# Design review: a nanobody against a DMP19-domain protein

The starting design was a nanobody (VHH) of 122 residues that had no reliable modelled position on its target, a DNA mimic protein DMP19 C-terminal domain-containing protein from Propionibacteriaceae. All structures and binding effects described here were computed, and none was measured.

Target sequence, possibly one domain of the protein: MSDIDKIWNRAASGDGGEQGDEALAALLLFHGTVMNGGLVNALEVLDEEQIASAVEGYRFFGFDDAAALIVETQVELEDDADPEELEESKDGEFFDLIDDDETVYEALERKLADDPAAFAPIG

Starting nanobody: QVQLQESGGGLVQAGGSLRLSCAVSGSFFRILLMDWYRQAPGKQRELVASLFSNGTTYYADSVKGRFTITRDNAKNTVYLQMNSLKPEDTAVYYCHALVRDPGGRYSFEFYWGQGTQVTVSS

Structure prediction before any mutation:
């Protein structure tokens, strides 16, 4: 199991504790929720703290456009935009930005190489 | 076009306090997110605190309980109250915002301020 796989699996279990570990955990929770039910659904089922942590997690890994999309969709829903109209368009936009787990995995590889101290030591 | 201007930085002894301000000016429809980042010499820029338009806040663990982000919507200004300062907090602090531009319904841009130095002496 590679160091990346260990960090990934650790974050999925809520372990690690450093800024990068927490960023990855928040991202994976949100991302998994989007993959299961779409972006609007993720914004409906996750609480405000989970959403905020996910936004910062996406930004930590260099996905600024995805983070911006999450925030703008949240604001549009607060402003009573039609969820049906948002659902179809926003899911398409999100998947155009991050289309699979490999994209996230590659970002983790780059971040680990650039800032290894952001992640707890691998035992 | 949006401009972010930080103020309130300076030199302070460990254990002391500072309050940073970030005034947002220019032409915009709405501010969606306001952040403080910091960058120490030789280090990567790191997120310190965020304030979402709905009032939700986020803090990095290293500052939780010591720093507080607030806003004055009438002045389009966000504040960072920094208490119990440590030498490790020494950095240039940057204001950062996600803004909806007036020219496009779907045009969102991130803007950076120029930074303000905070130095915490031991």
């Amino acid at each position: 199991m590679s160091d990346i796989d260990k960090i990934w699996n650790r974050a999925a279990s809520g372990d690690g504790g450093e800024q990068g570990d927490e960023a990855l955990a928040a991202l994976l929770l949100f991302h998994g929720t989007v993959m299961n039910g779409g972006l609007v659904n993720a914004l409906e089922v996750l609480d405000e703290e989970q959403i905020a942590s996910a936004v910062e997690g996406y930004r930590f890994f260099g996905f600024d456009d995805a983070a911006a999309l999450i925030v703008e969709t949240q604001v549009e829903l607060e402003d009573d935009a039609d969820p049906e109209e948002l659902e179809e368009s926003k899911d398409g936009e999100f998947f155009d930005l991050i289309d699979d787990d490999e994209t996230v995995y590659e970002a983790l590889e780059r971040k680990l190489a650039d800032d290894p101290a952001a992640f707890a030591p691998i035992g | 076009q949006v401009q972010l201007q930080e103020s309130g930085g300076g030199l302070v002894q460990a254990g002391g306090s500072l309050r940073l301000s970030c005034a947002v000016s220019g032409s915009f429809f709405r501010i969606l997110l306001m952040d403080w980042y910091r960058q120490a010499p030789g280090k990567q820029r790191e997120l310190v605190a965020s304030l979402f338009s709905n009032g939700t806040t986020y803090y990095a663990d290293s500052v939780k309980g010591r720093f507080t982000i607030t806003r004055d919507n009438a002045k389009n200004t966000v504040y960072l109250q920094m208490n119990s300062l440590k030498p490790e907090d020494t950095a240039v602090y940057y204001c950062h915002a996600l803004v909806r531009d007036p020219g496009g319904r779907y045009s969102f841009e991130f803007y950076w301020g120029q930074g303000t130095q905070v130095t915490v002496s031991s």

Numbering runs sequentially along each chain and follows no antibody scheme. Every swap was made in the binder, and each variant was built on and compared with the incumbent, the best design up to that point.

## 1. Thr56Asp

Thr56Asp put a negative charge in CDR2, where the threonine had no dependable target partner. With it in place, the binder was predicted to underperform the incumbent. The position on the target remained uncertain. An added carboxylate may have been unwelcome on a protein already rich in aspartate and glutamate.

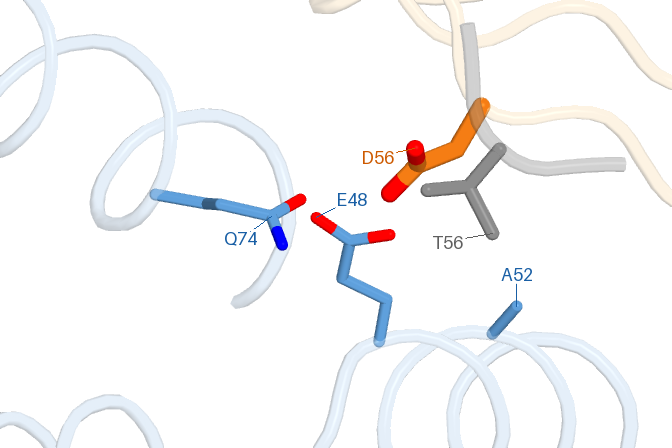
Thr56Asp is shown with target Glu48, Ala52 and Gln74, with the old side chain gray, the new one orange and the target's residues blue. Throughout, dashed lines are the polar contacts of just the one model drawn; the text follows the consensus of the predictions, so the two can differ.

## 2. Asp35Gln + Thr56His

These swaps removed a charge from CDR1 and brought an imidazole ring into CDR2. Neither old residue had known contacts. Carrying both, the binder was expected to attach less firmly. It still found no definite site, so neither swap could be singled out.

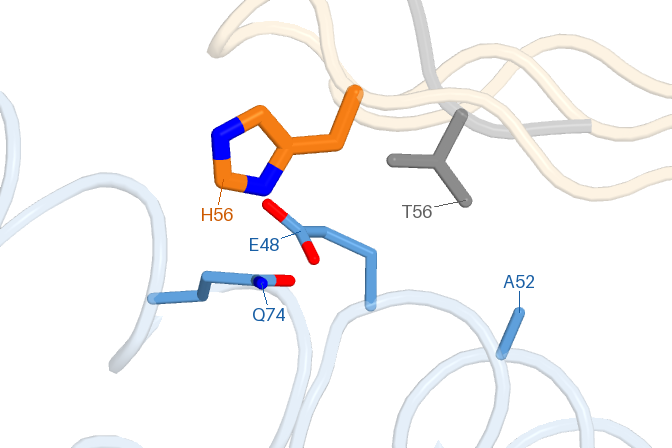
Thr56His is shown with target Glu48, Ala52 and Gln74.

## 3. Leu32Trp + Phe110Tyr

This variant enlarged Leu32 in CDR1 and added a hydroxyl to Phe110 in CDR3, both without established partners. The modelled grip on the target loosened. No trustworthy interface emerged to explain why.

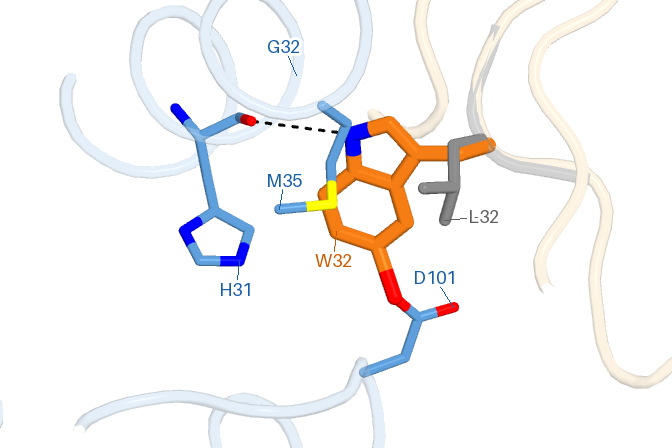
Leu32Trp is shown with target His31, Gly32, Met35 and Asp101, the old binder laid onto the new pose.

## 4. Tyr58Glu

Tyr58Glu replaced a CDR2 aromatic, whose contacts were unknown, with an acid. Predicted affinity turned out lower, and the binder stayed unplaced. Repulsion from the acidic target was a plausible cause, as was loss of the ring.

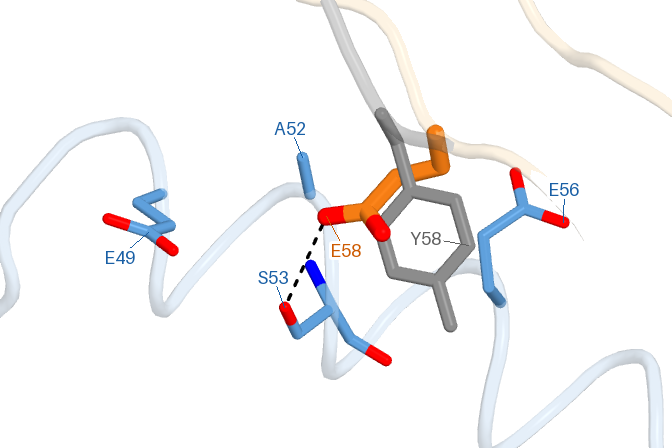
Tyr58Glu is shown with target Glu49, Ala52, Ser53 and Glu56.

## 5. Asp35Pro + Tyr58Asp

Here a proline entered CDR1 and a shorter acid took position 58, again with no firm contacts to compare against. Computed binding got worse, with no convincing docking. An acid at 58 had now featured in two losses, although proline could also have strained the backbone.

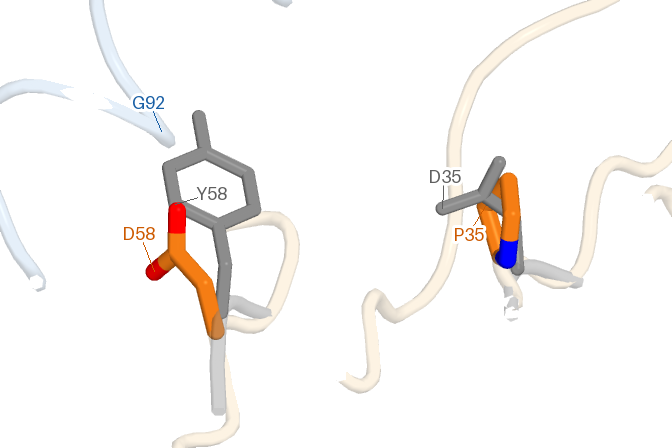
Tyr58Asp and Asp35Pro are shown with target Gly92, the old binder laid onto the new pose.

## 6. Leu32Arg

Leu32Arg put a long, positive side chain in place of the CDR1 leucine, which had no assigned partner. This binder was predicted to underperform the incumbent, and its placement stayed doubtful. Adding positive charge was evidently not enough, at least at this position.

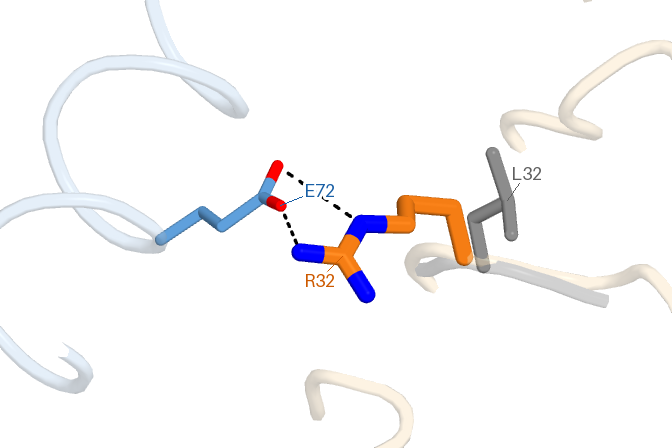
Leu32Arg is shown with target Glu72, the old binder laid onto the new pose.

## 7. Phe52Asn

Phe52Asn exchanged a CDR2 ring with no defined contacts for a small polar amide. The binder was expected to hold the target less firmly. It adopted no clear binding mode, so the idea that it had lost useful nonpolar surface remained a guess.

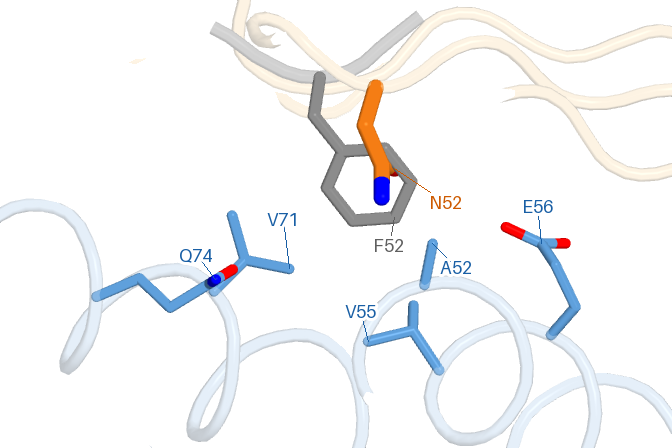
Phe52Asn is shown with target Ala52, Val55, Glu56, Val71 and Gln74.

## 8. Leu32Phe

Leu32Phe kept this CDR1 position hydrophobic but made it aromatic. The leucine's surroundings were still unknown. The swap loosened the predicted grip and left the site unresolved. No larger replacement for Leu32 had helped, and the starting design remained the incumbent.

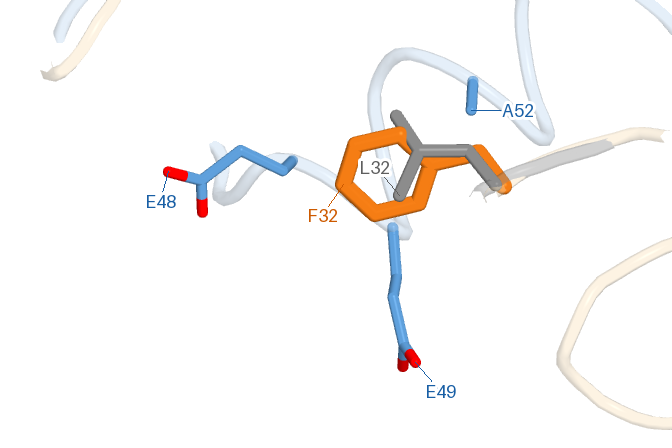
Leu32Phe is shown with target Glu48, Glu49 and Ala52, the old binder laid onto the new pose.

## 9. Tyr58Arg + Phe110Trp

This variant placed a positive charge in CDR2 and a larger ring in CDR3, at positions with no reliable contacts. Predicted affinity turned out far higher, and both swaps were carried forward in a new incumbent.

The binder now had a well-defined position on the target's helices. Arg58 formed salt bridges with target Glu49 and Glu56, lay against target Ala52, Ser53 and Glu56, and hydrogen-bonded to that serine. Trp110 rested on target Arg59 and Ala68 and hydrogen-bonded to the backbone of target Asp64.

An arginine between carboxylates would fit the earlier losses with acids at 58. Tryptophan offered a broad face and a ring NH that phenylalanine lacks. Both looked useful, but the gain belonged to the pair, since neither was tested alone.

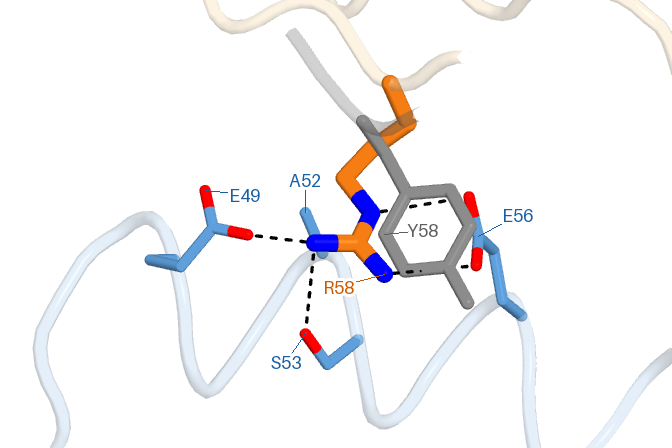
Tyr58Arg is shown with target Glu49, Ala52, Ser53 and Glu56.

## 10. Leu32Arg + Phe108Leu

In the new incumbent, Leu32 lay against target Glu72 and Val75, while Phe108 in CDR3 covered target Ala68, Leu69 and Glu72. With arginine and leucine in their places, modelled binding got worse.

Arg32 bridged to target Glu72 and stayed on Val75, and Leu108 kept target Ala68 and Glu72 but lost Leu69. Binder Asn54 gained a hydrogen bond to target Glu78 as binder Ser53 lost its own, and binder Arg30 lost its salt bridge to target Asp79. The new charge pair may not have repaid these disturbances. Leu32Arg had also lost alone, but Leu108's share was unknown.

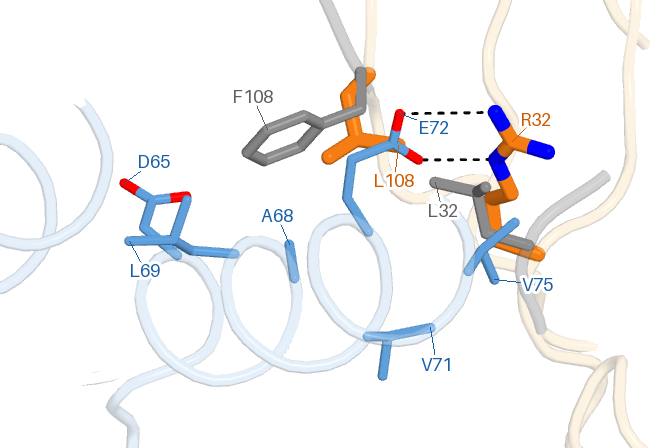
Phe108Leu and Leu32Arg are shown with target Asp65, Ala68, Leu69, Val71, Glu72 and Val75.

## 11. Leu33Trp + Phe108Tyr

Leu33 in CDR1 touched target Val71, and Phe108 sat over target Ala68, Leu69 and Glu72. With both enlarged, the binder was predicted to fall far short of the incumbent. It no longer docked convincingly. Either the indole or the added hydroxyl could have crowded the interface.

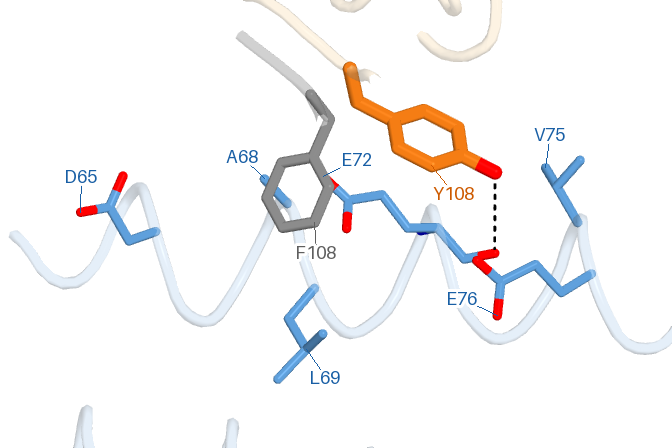
Phe108Tyr is shown with target Asp65, Ala68, Leu69, Glu72, Val75 and Glu76.

## 12. Phe52Ile + Phe108Tyr

The same tyrosine at 108 was paired with a branched aliphatic residue at 52, where the binder's phenylalanine had leaned on target Ala52 and Val55. This binder was expected to attach much less firmly, and its position again became uncertain. Tyr108 was common to both collapses, which made it suspect without clearing either companion swap.

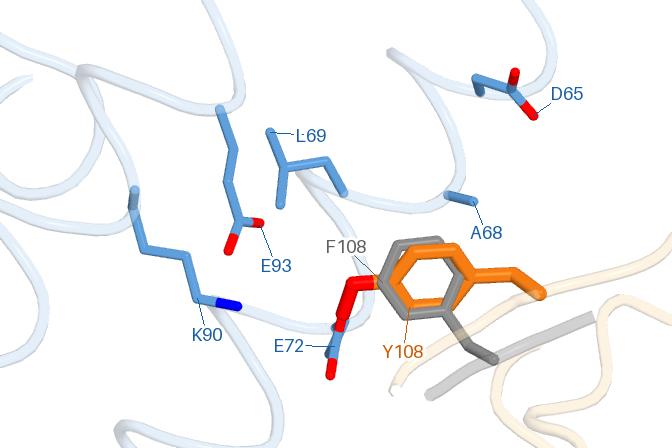
Phe108Tyr is shown with target Asp65, Ala68, Leu69, Glu72, Lys90 and Glu93.

## 13. Thr56Ile + Arg100Leu

Binder Thr56 only grazed target Glu48, Glu49 and Ala52, whereas Arg100 in CDR3 formed a salt bridge with target Glu72. Making both hydrophobic greatly loosened the computed grip, and the defined binding mode disappeared. Losing the salt bridge was a likely contributor, though isoleucine beside the target's acids may also have cost something.

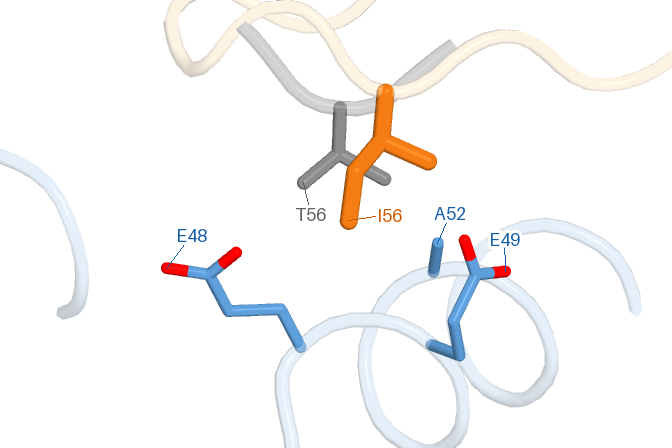
Thr56Ile is shown with target Glu48, Glu49 and Ala52.

## 14. Leu33Phe + Trp110Ile

These swaps altered Leu33, which touched target Val71, and Trp110, which engaged target Arg59, Ala68 and the Asp64 backbone. Predicted affinity turned out far lower.

The binder shifted. Phe33 now met target Val55, Arg59, Ala67 and Ala68, while Ile110 made no lasting contact. Binder Arg30 traded target Asp79 for Glu72 and Glu76, binder Leu32 left target Val75, and binder Tyr37 lost its hydrogen bond to target Arg59. Phe33 seemed to occupy some of the surface the tryptophan had vacated, without replacing its anchoring role. The two effects could not be separated.

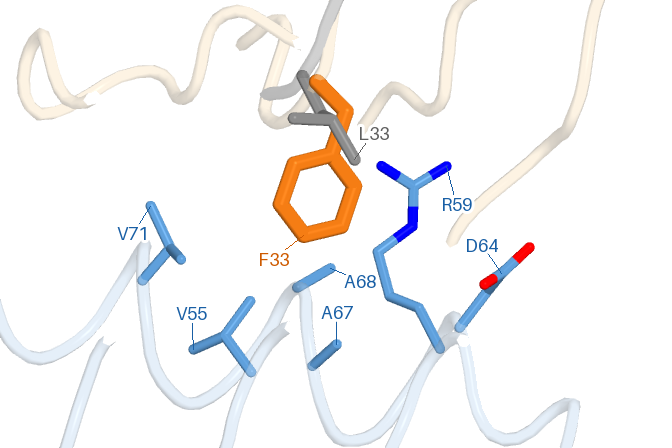
Leu33Phe is shown with target Val55, Arg59, Asp64, Ala67, Ala68 and Val71, the old binder laid onto the new pose.

## 15. Asp35Phe + Phe52Met

Binder Asp35 paired with target Arg59, and binder Phe52 rested on target Ala52 and Val55. With phenylalanine at 35 and methionine at 52, modelled binding got much worse.

Met52 kept the old ring's partners, but Phe35 could only lie against the arginine. Binder Tyr37 lost its hydrogen bond to target Arg59, binder Ser53 lost its bond to target Glu78, and binder Leu32 came off target Glu72. In return, binder Ser50 hydrogen-bonded to target Glu56 and binder His96 touched target Arg59. Stripping polar partners from that arginine was the likeliest cause, although methionine may have contributed.

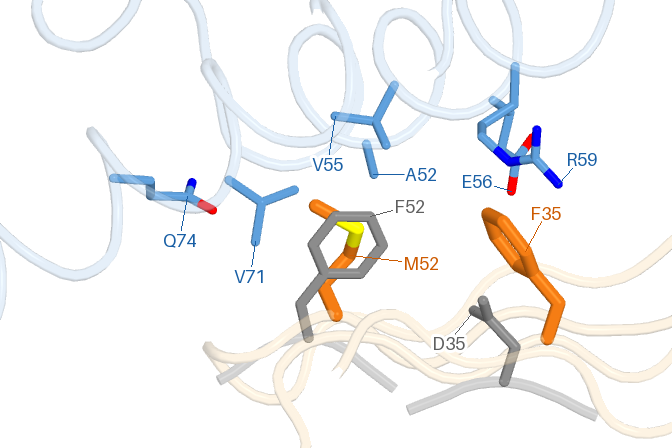
Phe52Met and Asp35Phe are shown with target Ala52, Val55, Glu56, Arg59, Val71 and Gln74.

## 16. Phe108Val

Phe108Val shrank the CDR3 side chain that covered target Ala68, Leu69 and Glu72. With it in place, the binder was predicted to outperform the incumbent, and the swap was kept.

Val108 touched only target Glu72, but binder Arg100 gained a salt bridge to target Glu76. The ring's packing was apparently dispensable, and a compact, β-branched residue may have let the loop settle more favorably. Leucine had been tried here only alongside Arg32, so that loss did not show whether smaller size alone was enough.

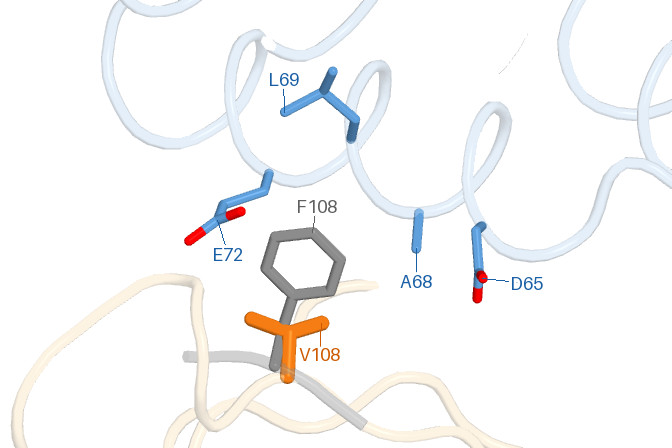
Phe108Val is shown with target Asp65, Ala68, Leu69 and Glu72.

## 17. Phe52Tyr

Phe52Tyr added a hydroxyl to the ring lying on target Ala52 and Val55. The binder was expected to attach about as firmly as before, and the incumbent stayed.

Tyr52 kept target Ala52 but lost Val55, while binder Asn54 gained a hydrogen bond to target Glu48. These changes may have offset each other. Tyrosine was the only tolerated replacement here, suggesting a preference for a ring, though isoleucine and methionine had been tested only in pairs.

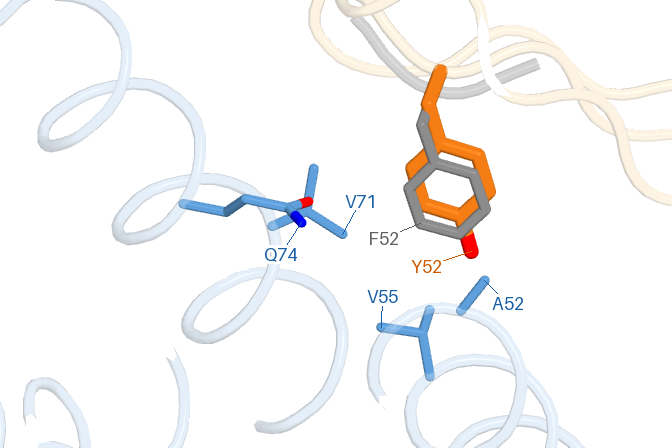
Phe52Tyr is shown with target Ala52, Val55, Val71 and Gln74.

## 18. Phe29Ser + Ser53Asn

Phe29 in CDR1 had no persistent target contact, and Ser53 in CDR2 hydrogen-bonded to target Glu78. Changing them to serine and asparagine tightened the predicted grip, and both swaps were kept.

Asn53 preserved the bond to target Glu78 and also reached target Val75. Ser29 stayed out of contact, and binder Arg100 lost its salt bridge to target Glu72 while retaining Glu76. The longer amide offered a plausible explanation, but an indirect effect of Ser29 on its loop could not be excluded.

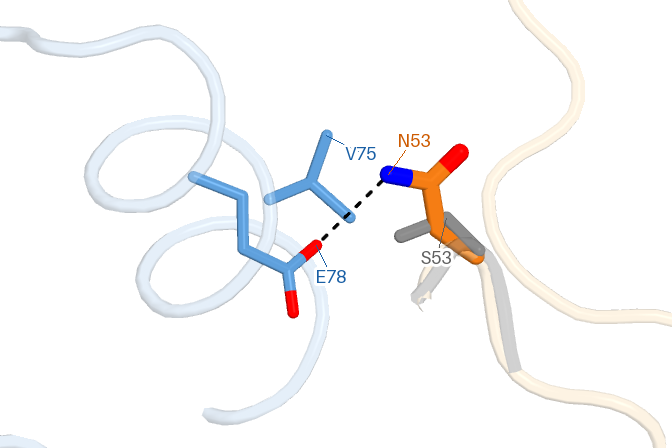
Ser53Asn is shown with target Val75 and Glu78.

## The resulting design

The best design carried Phe29Ser + Ser53Asn + Tyr58Arg + Phe108Val + Phe110Trp. It was predicted to bind far better than the start, with a confidently modelled interface.

Final nanobody: QVQLQESGGGLVQAGGSLRLSCAVSGSFSRILLMDWYRQAPGKQRELVASLFNNGTTRYADSVKGRFTITRDNAKNTVYLQMNSLKPEDTAVYYCHALVRDPGGRYSVEWYWGQGTQVTVSS

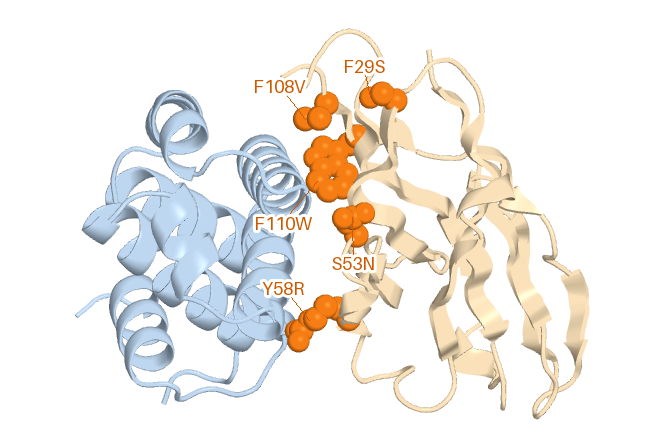
The whole final complex is shown with the target pale blue, the binder pale orange and the side chains that differ from the start as orange spheres.

## What this target wants from a binder

The predictions favored a binder that met the acids of this helical face with well-placed positive charges and hydrogen-bond donors. Binder Arg58 bridged target Glu49 and Glu56, Arg100 paired with target Glu76, Arg30 paired with target Asp79, and Asn53 and Asn54 bonded to target Glu78. Target Arg59 called for the opposite charge, supplied by binder Asp35 and supported by hydrogen bonds from binder Tyr37 and His96.

Between these polar contacts, the models favored nonpolar side chains of the appropriate size. Binder Trp110 covered target Arg59 and Ala68 while bonding to the Asp64 backbone, and a ring at binder position 52 suited target Ala52. Binder Leu32, Leu33 and Leu98 together covered target Ala68, Val71, Glu72 and Val75, and framework Leu47 lay on target Glu56. At binder position 108, valine was preferred to phenylalanine.

The predictions argued against acids at binder positions 56 and 58, bulkier residues at 32 and asparagine at 52. On the evidence of paired swaps only, they also discouraged aromatics at 33, tyrosine at 108, and giving up Asp35, Arg100 or Trp110. Framework Asp61 remained close to the like-charged target Glu22, a possible repulsion that no variant tested.